The target is the terminase small subunit from Morganellaceae, or possibly one domain of it: AQTDTQESAQPFNLSNYGLNDMQVRFVEEYLIDLNRTAAYRRAGYKGEGNTAYVNASRLLRNAKVSRAIRDALGERSRRVKITQD

The starting antibody Fv, numbered sequentially along each chain, with HC and LC marking its heavy- and light-chain residues and no prefix on the target's, is: VH: DVQLQESGPSLVKPSQTLSLTCSVTGDSRDSNYWSWIRKFPGNRLEYMGYVNEEDGTLYNPSLKSRISITRDTSKNQYYLDLNSVTTEDTATYYCANITPVYWGQGTLVTVSA VL: DIVLTQSPATLSVTPGNSVSLSCRASQSVRRYLHWYQQKSHESPRLLIKAVSRTESGIPSRFSGSGSGTDFTLSINSVETEDFGMYFCQQSGYFPLTFGGGTKLEIK

Backbone model:
């Protein structure tokens, strides 16, 4: 069927990834601008300069966080592969 | 901060490959995604695609298999190759990260016989 | 592709007056809507991300609002340095798309 817009993905739900509250906030902030250190600080984590960068990088490598981000970016691109013409 | 600078030819003949380099200076470690964007005559902007730190890419379907974006981390550079150009590829080409958006100064590429 | 329709195409204003620029998306982009300024012979400059989050260094006279499909950039008390092109951009769906722009010019 060619109902691309009607059969959109279910709302993406971060609660299914086993993330704690701070990790949820980090993922949400990261998806805005894809900037690890800025998202880390906006999510409310403490730390400055290199410490914030290192810890943000560790968060990005966390298996649950990484999967949530990958799936969210996949949802963002899913509509591109569905031909509407 | 982060500075981006495009370099490459300003004139390319039809059917050739347009190759551009983006050189990144400053503290770029927070940016995971590096993009190319072009502005056509008449002020229309088109997002072309990105490459990330894992060499993953995502390209605008309008460019299909003509586009390749790659990077060389050791030089802090990333590259655009656009194959089989036509006069409709004449545009100002910008390199940028996605967000926070650092934009290069832009380089006008004219495709003409 | 998500189409972003900006209106008006051109907006003439006397410095000191306030303006609002409209961006309408063909479908909801949630909060993934951003605003850029581009002056003649310059690269685009990010003003506002995620609808209403003003970037560091951007004058407080710039503000953004809206939700879903209808978004507004407001400039209170326009200054002469504000003249130029303004673009909205969405990042909720790939490919990322830009609006056609609004030219802000002196009246």
């Amino acid at each position: 069927a060619q109902t691309d817009t009607q059969e959109s993905a279910q709302p993406f739900n971060l609660s299914n990834y086993g993330l704690n509250d701070m990790q949820v906030r980090f993922v949400e902030e990261y998806l805005i601008d894809l900037n690890r250190t800025a998202a880390y600080r906006r999510a409310g984590y403490k730390g400055e300069g290199n410490t914030a960068y290192v810890n943000a990088s560790r968060l990005l490598r966390n298996a649950k966080v990484s999967r949530a981000i990958r799936d969210a970016l996949g949802e963002r691109s899913r509509r591109v592969k569905i031909t509407q013409d | 901060d982060v500075q981006l600078q495009e370099s490459g030819p300003s004139l390319v003949k039809p059917s050739q490959t347009l190759s551009l380099t983006c050189s990144v200076t400053g503290d770029s470690r927070d940016s995971n995604y590096w993009s190319w964007i072009r502005k056509f005559p008449g002020n229309r902007l088109e997002y072309m695609g990105y490459v990330n730190e894992e060499d993953g890419t995502l390209y605008n379907p309008s460019l299909k298999s003509r586009i390749s974006i790659t990077r060389d981390t050791s030089k802090n550079q990333y590259y655009l190759d656009l194959n089989s150009v036509t006069t409709e590829d004449t545009a100002t080409y910008y390199c940028a990260n996605i967000t926070p958006v650092y934009w290069g100064q832009g380089t006008l590429v004219t495709v003409s016989a | 592709d998500i189409v972003l329709t900006q209106s008006p195409a051109t907006l003439s204003v006397t410095p000191g007056n306030s303006v609002s620029l409209s961006c309408r998306a063909s479908q909801s982009v949630r909060r993934y809507l951003h605003w850029y300024q581009q002056k003649s012979h310059e690269s685009p400059r990010l003003l506002i991300k995620a609808v209403s989050r003003t970037e560091s260094g951007i004058p407080s006279r710039f503000s953004g609002s809206g939700s879903g499909t209808d978004f507004t950039l407001s400039i209170n008390s326009v200054e002469t340095e504000d003249f130029g092109m303004y673009f909205c951009q969405q990042s909720g769906y790939f490919p990322l798309t830009f609006g056609g722009g609004t030219k802000l010019e002196i009246k």

All structures and effects on binding described here are computed rather than measured, and may be mistaken.

## Variant 1

HC Asp30Glu alters a residue hydrogen-bonded to Arg36 and Thr37, and LC Arg53Gln one salt-bridged to Glu29. LC Ser91Ala and LC Phe94Asn replace partners of Arg76 and Val80, respectively. With these changes, predicted affinity stays about where it was, and the starting sequence remains the working design. HC Glu30 still bonds to Thr37, and a new backbone bond from LC Asn94 to Arg76 may offset the lost salt bridge.

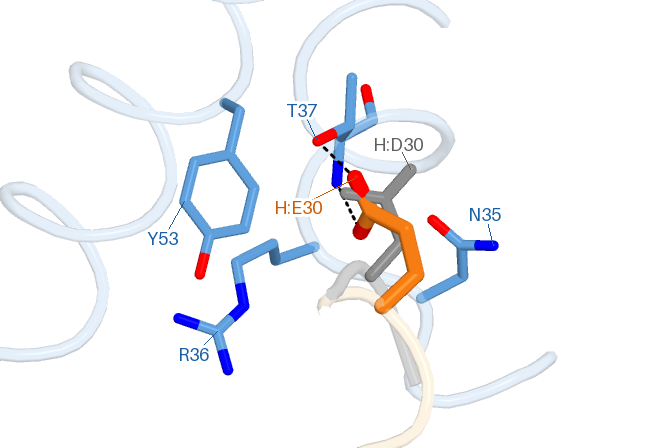
HC Asp30Glu, with the old side chain gray, the new one orange and target residues Asn35, Arg36, Thr37 and Tyr53 blue. In every panel, a dashed line is a polar contact in that particular model; the text counts only contacts that most of the models share.

## Variant 2

LC Tyr32Glu and LC Tyr93Lys replace rings resting against Ile32 and Arg79. The predicted effect on binding is detrimental, and neither is kept. Both new side chains only graze the target, and a carboxylate is probably a poor partner for hydrophobic Ile32.

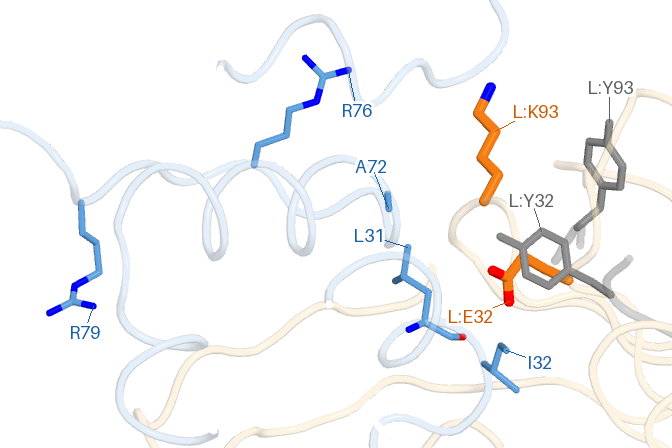
LC Tyr32Glu and LC Tyr93Lys with Leu31, Ile32, Ala72 and Arg79.

## Variant 3

HC Ser31Tyr enlarges a residue with no lasting contact, while HC Thr99Asn, LC Gln27Asp and LC Ser91Gln alter partners of Asp33, Arg79 and Arg76. The substitutions enhance predicted affinity and enter the working design. In a shifted pose, HC Tyr31 lies against Asn35 and hydrogen-bonds to it, LC Asp27 releases Arg79, and the other two positions keep their partners. The added ring plausibly helps, although its effect is not isolated.

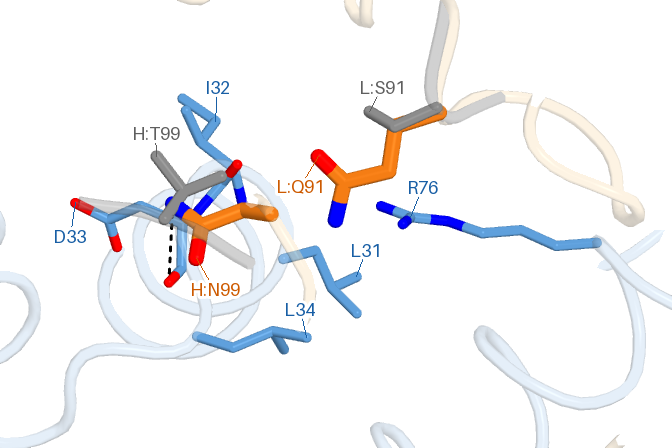
HC Thr99Asn and LC Ser91Gln with Ile32, Asp33, Leu34 and Arg76.

## Variant 4

HC Tyr31Ser removes the ring on Asn35, and LC Tyr32Trp enlarges the one against Leu31, Ile32 and Arg76. LC Arg53His replaces the partner of Glu29, and LC Gly92Glu adds a side chain near Arg76. In short, the prediction is much worse, and the set is discarded. No reliable pose emerges, so contacts cannot explain the loss.

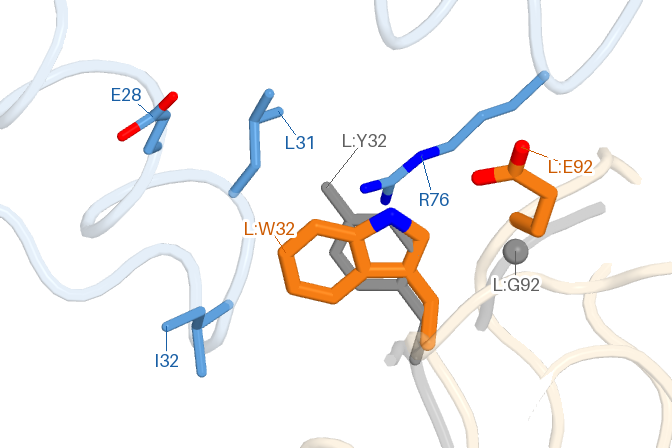
LC Tyr32Trp and LC Gly92Glu with Glu28, Leu31, Ile32 and Arg76.

## Variant 5

HC Leu58Val shortens a residue lying on Ser77, while LC Arg31Ile and LC Tyr93Leu replace residues hydrogen-bonded to the Glu28 backbone and Arg79. The combination seems to enhance modelled affinity and is carried forward. LC Ile31 now meets Ile32, a hydrophobic match that may contribute. The pose also moves, trading bonds to Arg76 and Arg79 for bonds from HC Tyr50 to the Leu73 backbone and from HC Asn52 to Glu75, which HC Val58 also touches.

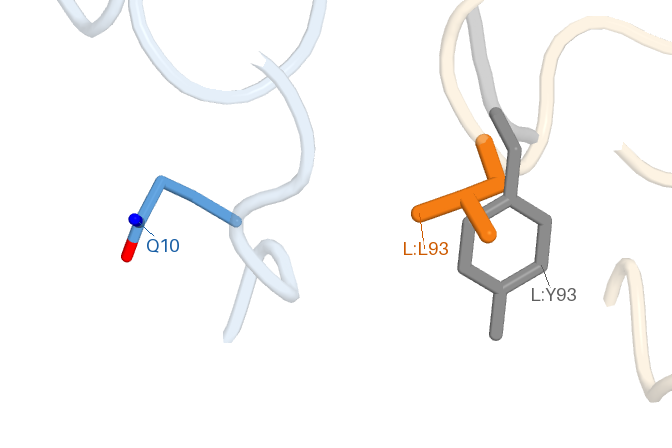
LC Tyr93Leu near Gln10, with the old binder laid onto the new pose.

## Variant 6

HC Thr57Ser alters a residue whose backbone bonds to Arg78, HC Ile98Ala trims one against Leu34 and Leu73, and LC Asp27Gln reverts a position without steady contact. Together they are predicted to strengthen binding and are retained. HC Ala98 only brushes Leu34, the other two make no lasting contact, and the shifted pose loses contacts with Glu75. The contacts do not explain the gain, though a smaller HC residue 98 might relieve crowding.

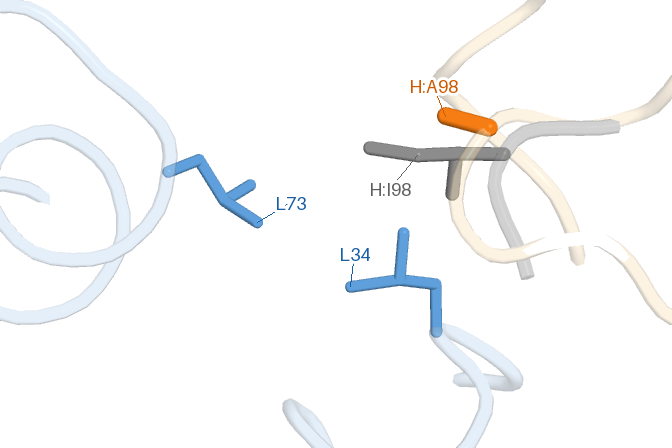
HC Ile98Ala with Leu34 and Leu73.

## Variant 7

HC Tyr33Gln removes a ring touching Tyr30, Leu34 and Leu73, and LC Tyr32Ile removes one that covers Leu31 and Ile32 and bonds to the Glu28 backbone. HC Asn99Tyr enlarges a residue bonded to the Ile32 backbone. With these changes, predicted affinity falls sharply, and the working design stands. HC Tyr99 spreads over Ile32, Asp33 and Leu34 in a shifted pose, but HC Gln33 retains only Leu34 and LC Ile32 hardly reaches the target. Lost aromatic packing and added bulk could both be responsible.

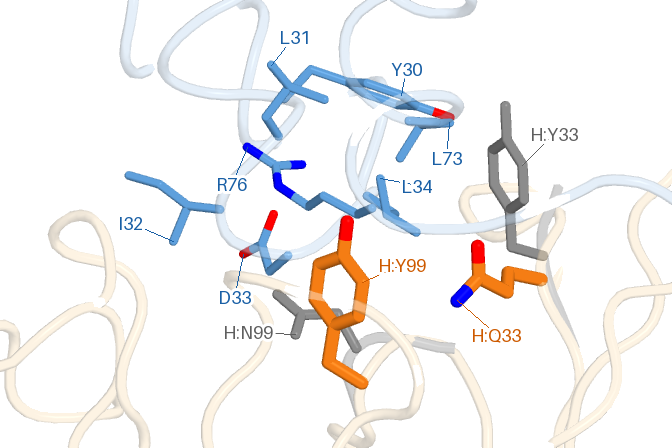
HC Asn99Tyr and HC Tyr33Gln with Tyr30, Ile32, Asp33, Leu34 and Leu73.

## Variant 8

HC Val58His and LC Gln91Trp enlarge residues that only skim the target, near Gly74 and Leu31, while LC Arg53Trp replaces the partner of Glu29. The computed effect on binding is roughly neutral, and none is adopted. HC His58 meets Gly74, both tryptophans reach Ile32, and a shift pairs HC Asp55 with Arg70. These gains may merely balance the lost Glu29 salt bridge.

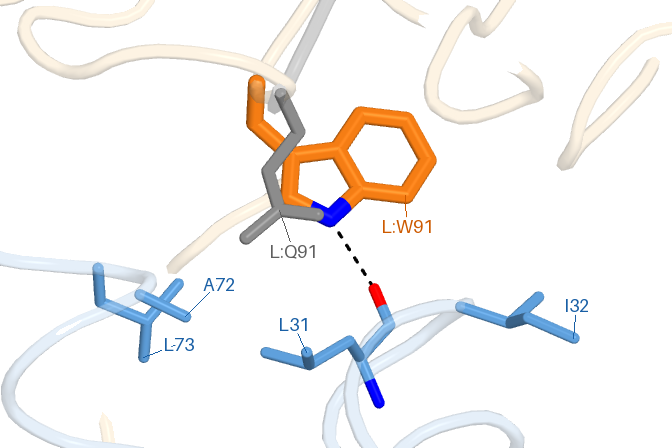
LC Gln91Trp with Leu31, Ile32, Ala72 and Leu73.

## Variant 9

HC Asn99Gly alone removes a side chain from a residue that bonds to the Ile32 backbone and rests on Leu34. The substitution enhances predicted affinity and joins the working design. Glycine itself makes little contact, but LC His34 and LC Gln91 now bond to the Ile32 backbone, and the histidine also packs against that residue. The vacated space probably lets this stretch of the target settle more comfortably between the chains.

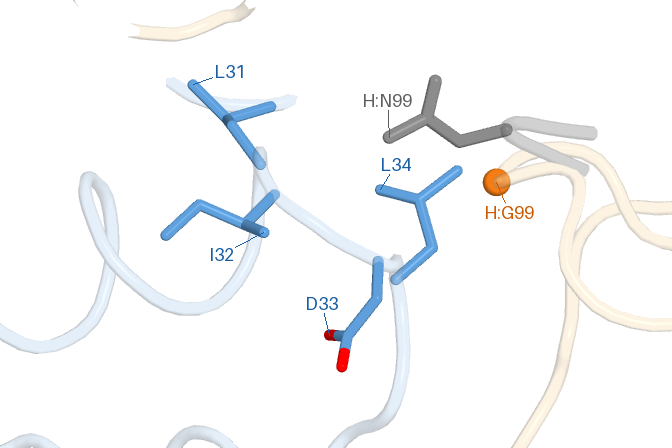
HC Asn99Gly with Leu31, Ile32, Asp33 and Leu34.

## Variant 10

HC Arg29Tyr replaces a partner of Arg36, Asn50 and Tyr53, and HC Tyr31Arg the ring on Leu34 and Asn35. LC Gln91Asn shortens a residue bonded to the Leu31 and Ile32 backbone, and LC Phe94Leu alters one on Leu73 and Gly74. The predicted result is far worse, and all are dropped. Both LC positions stay engaged, but HC Tyr29 moves to Gly49 and Asn50, HC Arg31 scarcely makes contact, and HC Asp30 loses its backbone bond to Arg36. Disruption of this HC loop is the likely cause.

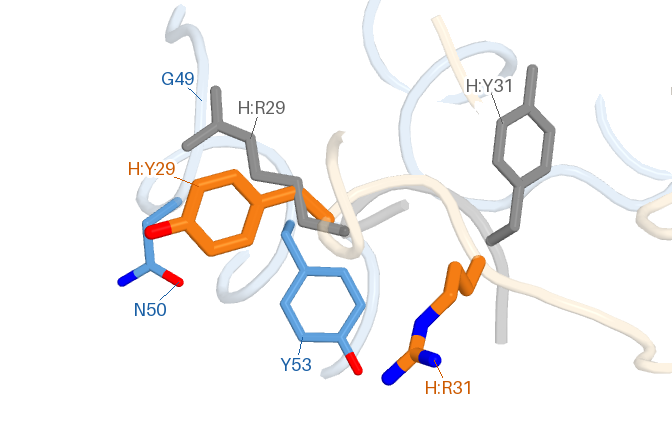
HC Arg29Tyr and HC Tyr31Arg with Gly49, Asn50 and Tyr53, the old binder overlaid on the new pose.

## Variant 11

LC Glu55Val removes a charge that has no steady partner on the target. It seems to leave predicted affinity intact and is not taken up. Valine finds no partner either, as expected for a position outside the interface.

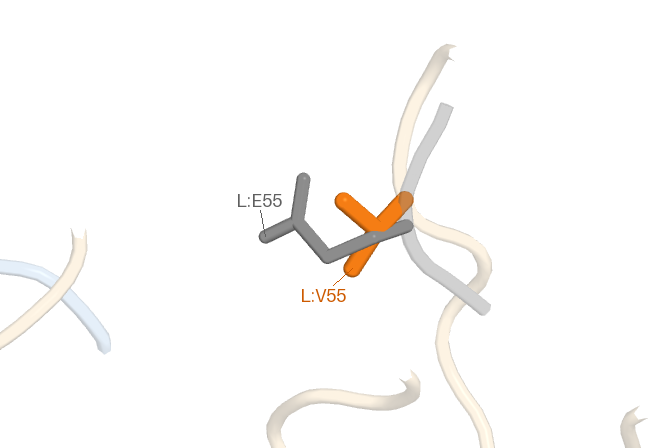
LC Glu55Val, with no target residue close enough to be drawn.

## Variant 12

LC Gln91Ser shortens the side chain bonded to the Leu31 and Ile32 backbone. It is predicted to leave binding essentially unchanged, and glutamine stays. Serine loses both bonds, and LC His34 lets go of Ile32. These contacts therefore appear dispensable, which suggests that they are not the main benefit of HC Gly99.

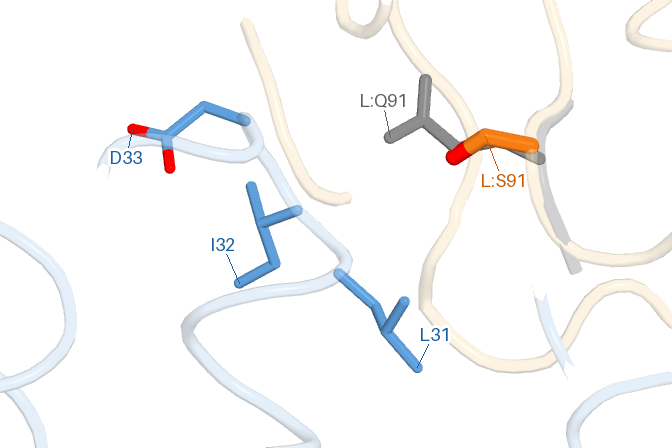
LC Gln91Ser with Leu31, Ile32 and Asp33.

## Variant 13

HC Asp30Asn neutralizes a residue lying along Asn35, Arg36 and Thr37. HC Tyr33Asn, LC Tyr32Val and LC Phe94Arg remove rings that together cover Tyr30, Leu31, Ile32, Leu34 and Leu73. With these changes, computed affinity drops steeply, and the variant is set aside. The binder adopts a different pose, with HC Asn30 reaching Ala38, HC Asn33 bonding to the Leu34 backbone and LC Arg94 pairing with Glu75. LC Val32 still touches Leu31 and Ile32, but the new polar contacts apparently cannot replace the broad nonpolar faces of the rings.

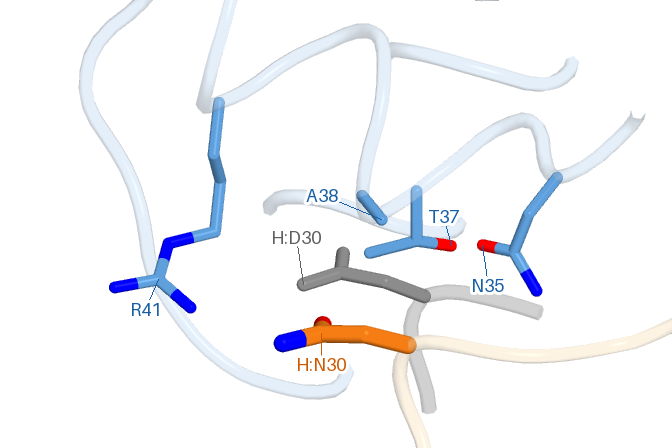
HC Asp30Asn with Asn35, Thr37, Ala38 and Arg41, the old binder overlaid on the new pose.

## Variant 14

LC Arg30Ser replaces a residue salt-bridged to Glu28. Its predicted effect on binding is about neutral, and arginine is retained. Serine makes no stable contact, so the bridge seems to be worth little, perhaps because water competes for both charges.

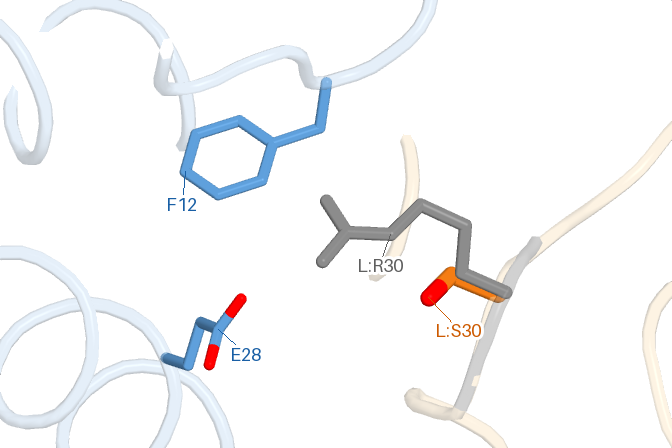
LC Arg30Ser with Phe12 and Glu28.

## Variant 15

LC Gln91Leu exchanges the amide bonded to the Leu31 and Ile32 backbone for a hydrocarbon of similar size. The substitution is roughly neutral with respect to predicted affinity and is not kept. The leucine side chain cannot form those bonds and only grazes both residues, again implying a tolerant position.

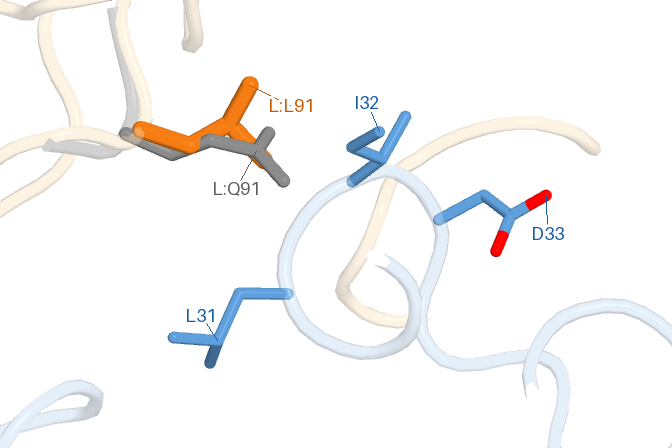
LC Gln91Leu with Leu31, Ile32 and Asp33.

## Variant 16

HC Asn32Ala trims a residue hydrogen-bonded to Tyr30, and HC Gly56Val adds a side chain where there is no steady contact. In a word, the prediction is better, and both enter the working design. HC Ala32 only brushes Tyr30 and Arg36, while HC Val56 rests against Glu75. The added packing may outweigh the lost bond, although either change could carry the gain.

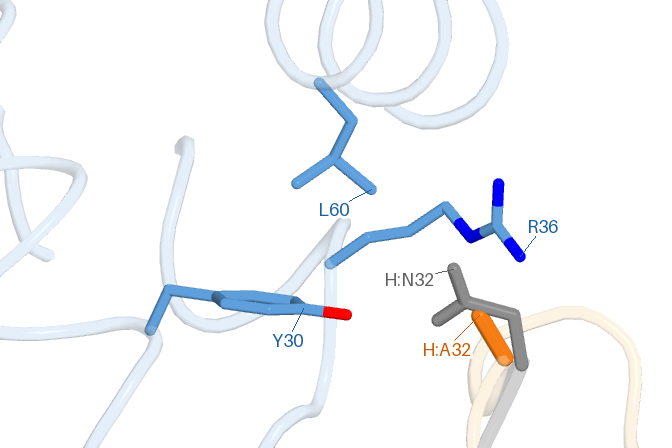
HC Asn32Ala with Tyr30, Arg36 and Leu60.

## Variant 17

HC Ala32Pro alters a residue lightly touching Tyr30 and Arg36, while HC Ala98Leu and HC Gly99Asn enlarge two that skim Asp33 and Leu34. The set seems to diminish modelled affinity greatly and is rejected. HC Pro32 meets Arg36, HC Leu98 reaches Leu34 and Leu73, and HC Asn99 bonds to the Ile32 backbone, but HC Tyr31 loses Leu34 and HC Val56 loses Glu75. Renewed crowding would agree with variants 6 and 9, though proline may also strain its loop.

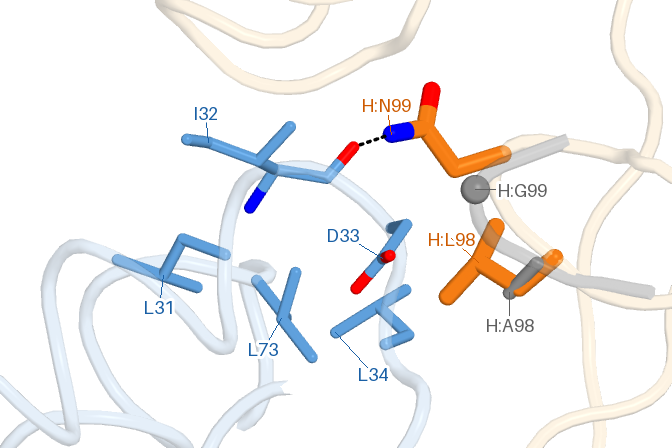
HC Gly99Asn and HC Ala98Leu with Ile32, Asp33, Leu34 and Leu73.

## The resulting design

Variant 16 is the best design overall, with a confidently modelled interface and far better predicted binding than the start: VH: DVQLQESGPSLVKPSQTLSLTCSVTGDSRDYAYWSWIRKFPGNRLEYMGYVNEEDVSVYNPSLKSRISITRDTSKNQYYLDLNSVTTEDTATYYCANAGPVYWGQGTLVTVSA VL: DIVLTQSPATLSVTPGNSVSLSCRASQSVRIYLHWYQQKSHESPRLLIKAVSRTESGIPSRFSGSGSGTDFTLSINSVETEDFGMYFCQQQGLFPLTFGGGTKLEIK

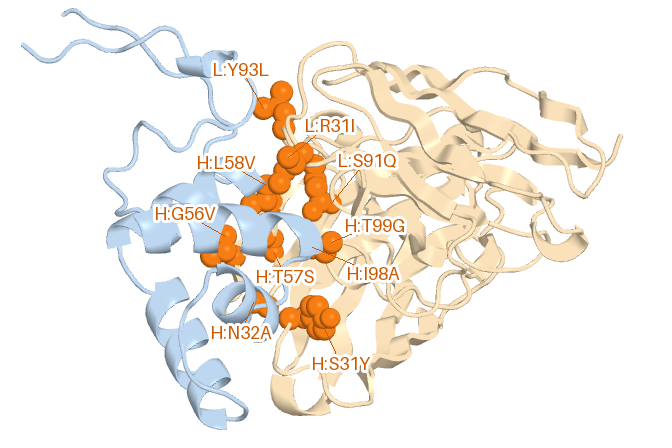
The final complex, with the target pale blue, the binder pale orange and side chains that differ from the start as orange spheres.

The predictions favor a binder that covers the target's hydrophobic residues with rings and other nonpolar side chains. LC Tyr32 and LC Ile31 meet Ile32, HC Tyr31 lies on Leu34 and Asn35, and HC Tyr33, HC Tyr50 and LC Phe94 surround Leu73, with HC Val56 and HC Val58 nearby on Glu75. Polar residues hold the adjoining surface, where HC Arg29 and HC Asp30 hydrogen-bond to Arg36, Thr37 and Asn50, and HC Glu53 pairs with Arg36.

Small residues are favored at HC positions 98 and 99, although only the glycine is tested alone. LC positions 30, 55 and 91 tolerate the single changes tried. The predictions argue against combinations that refill the space beside Leu34 or replace HC Tyr31, HC Tyr33 or LC Tyr32, even when the replacements make new contacts of their own.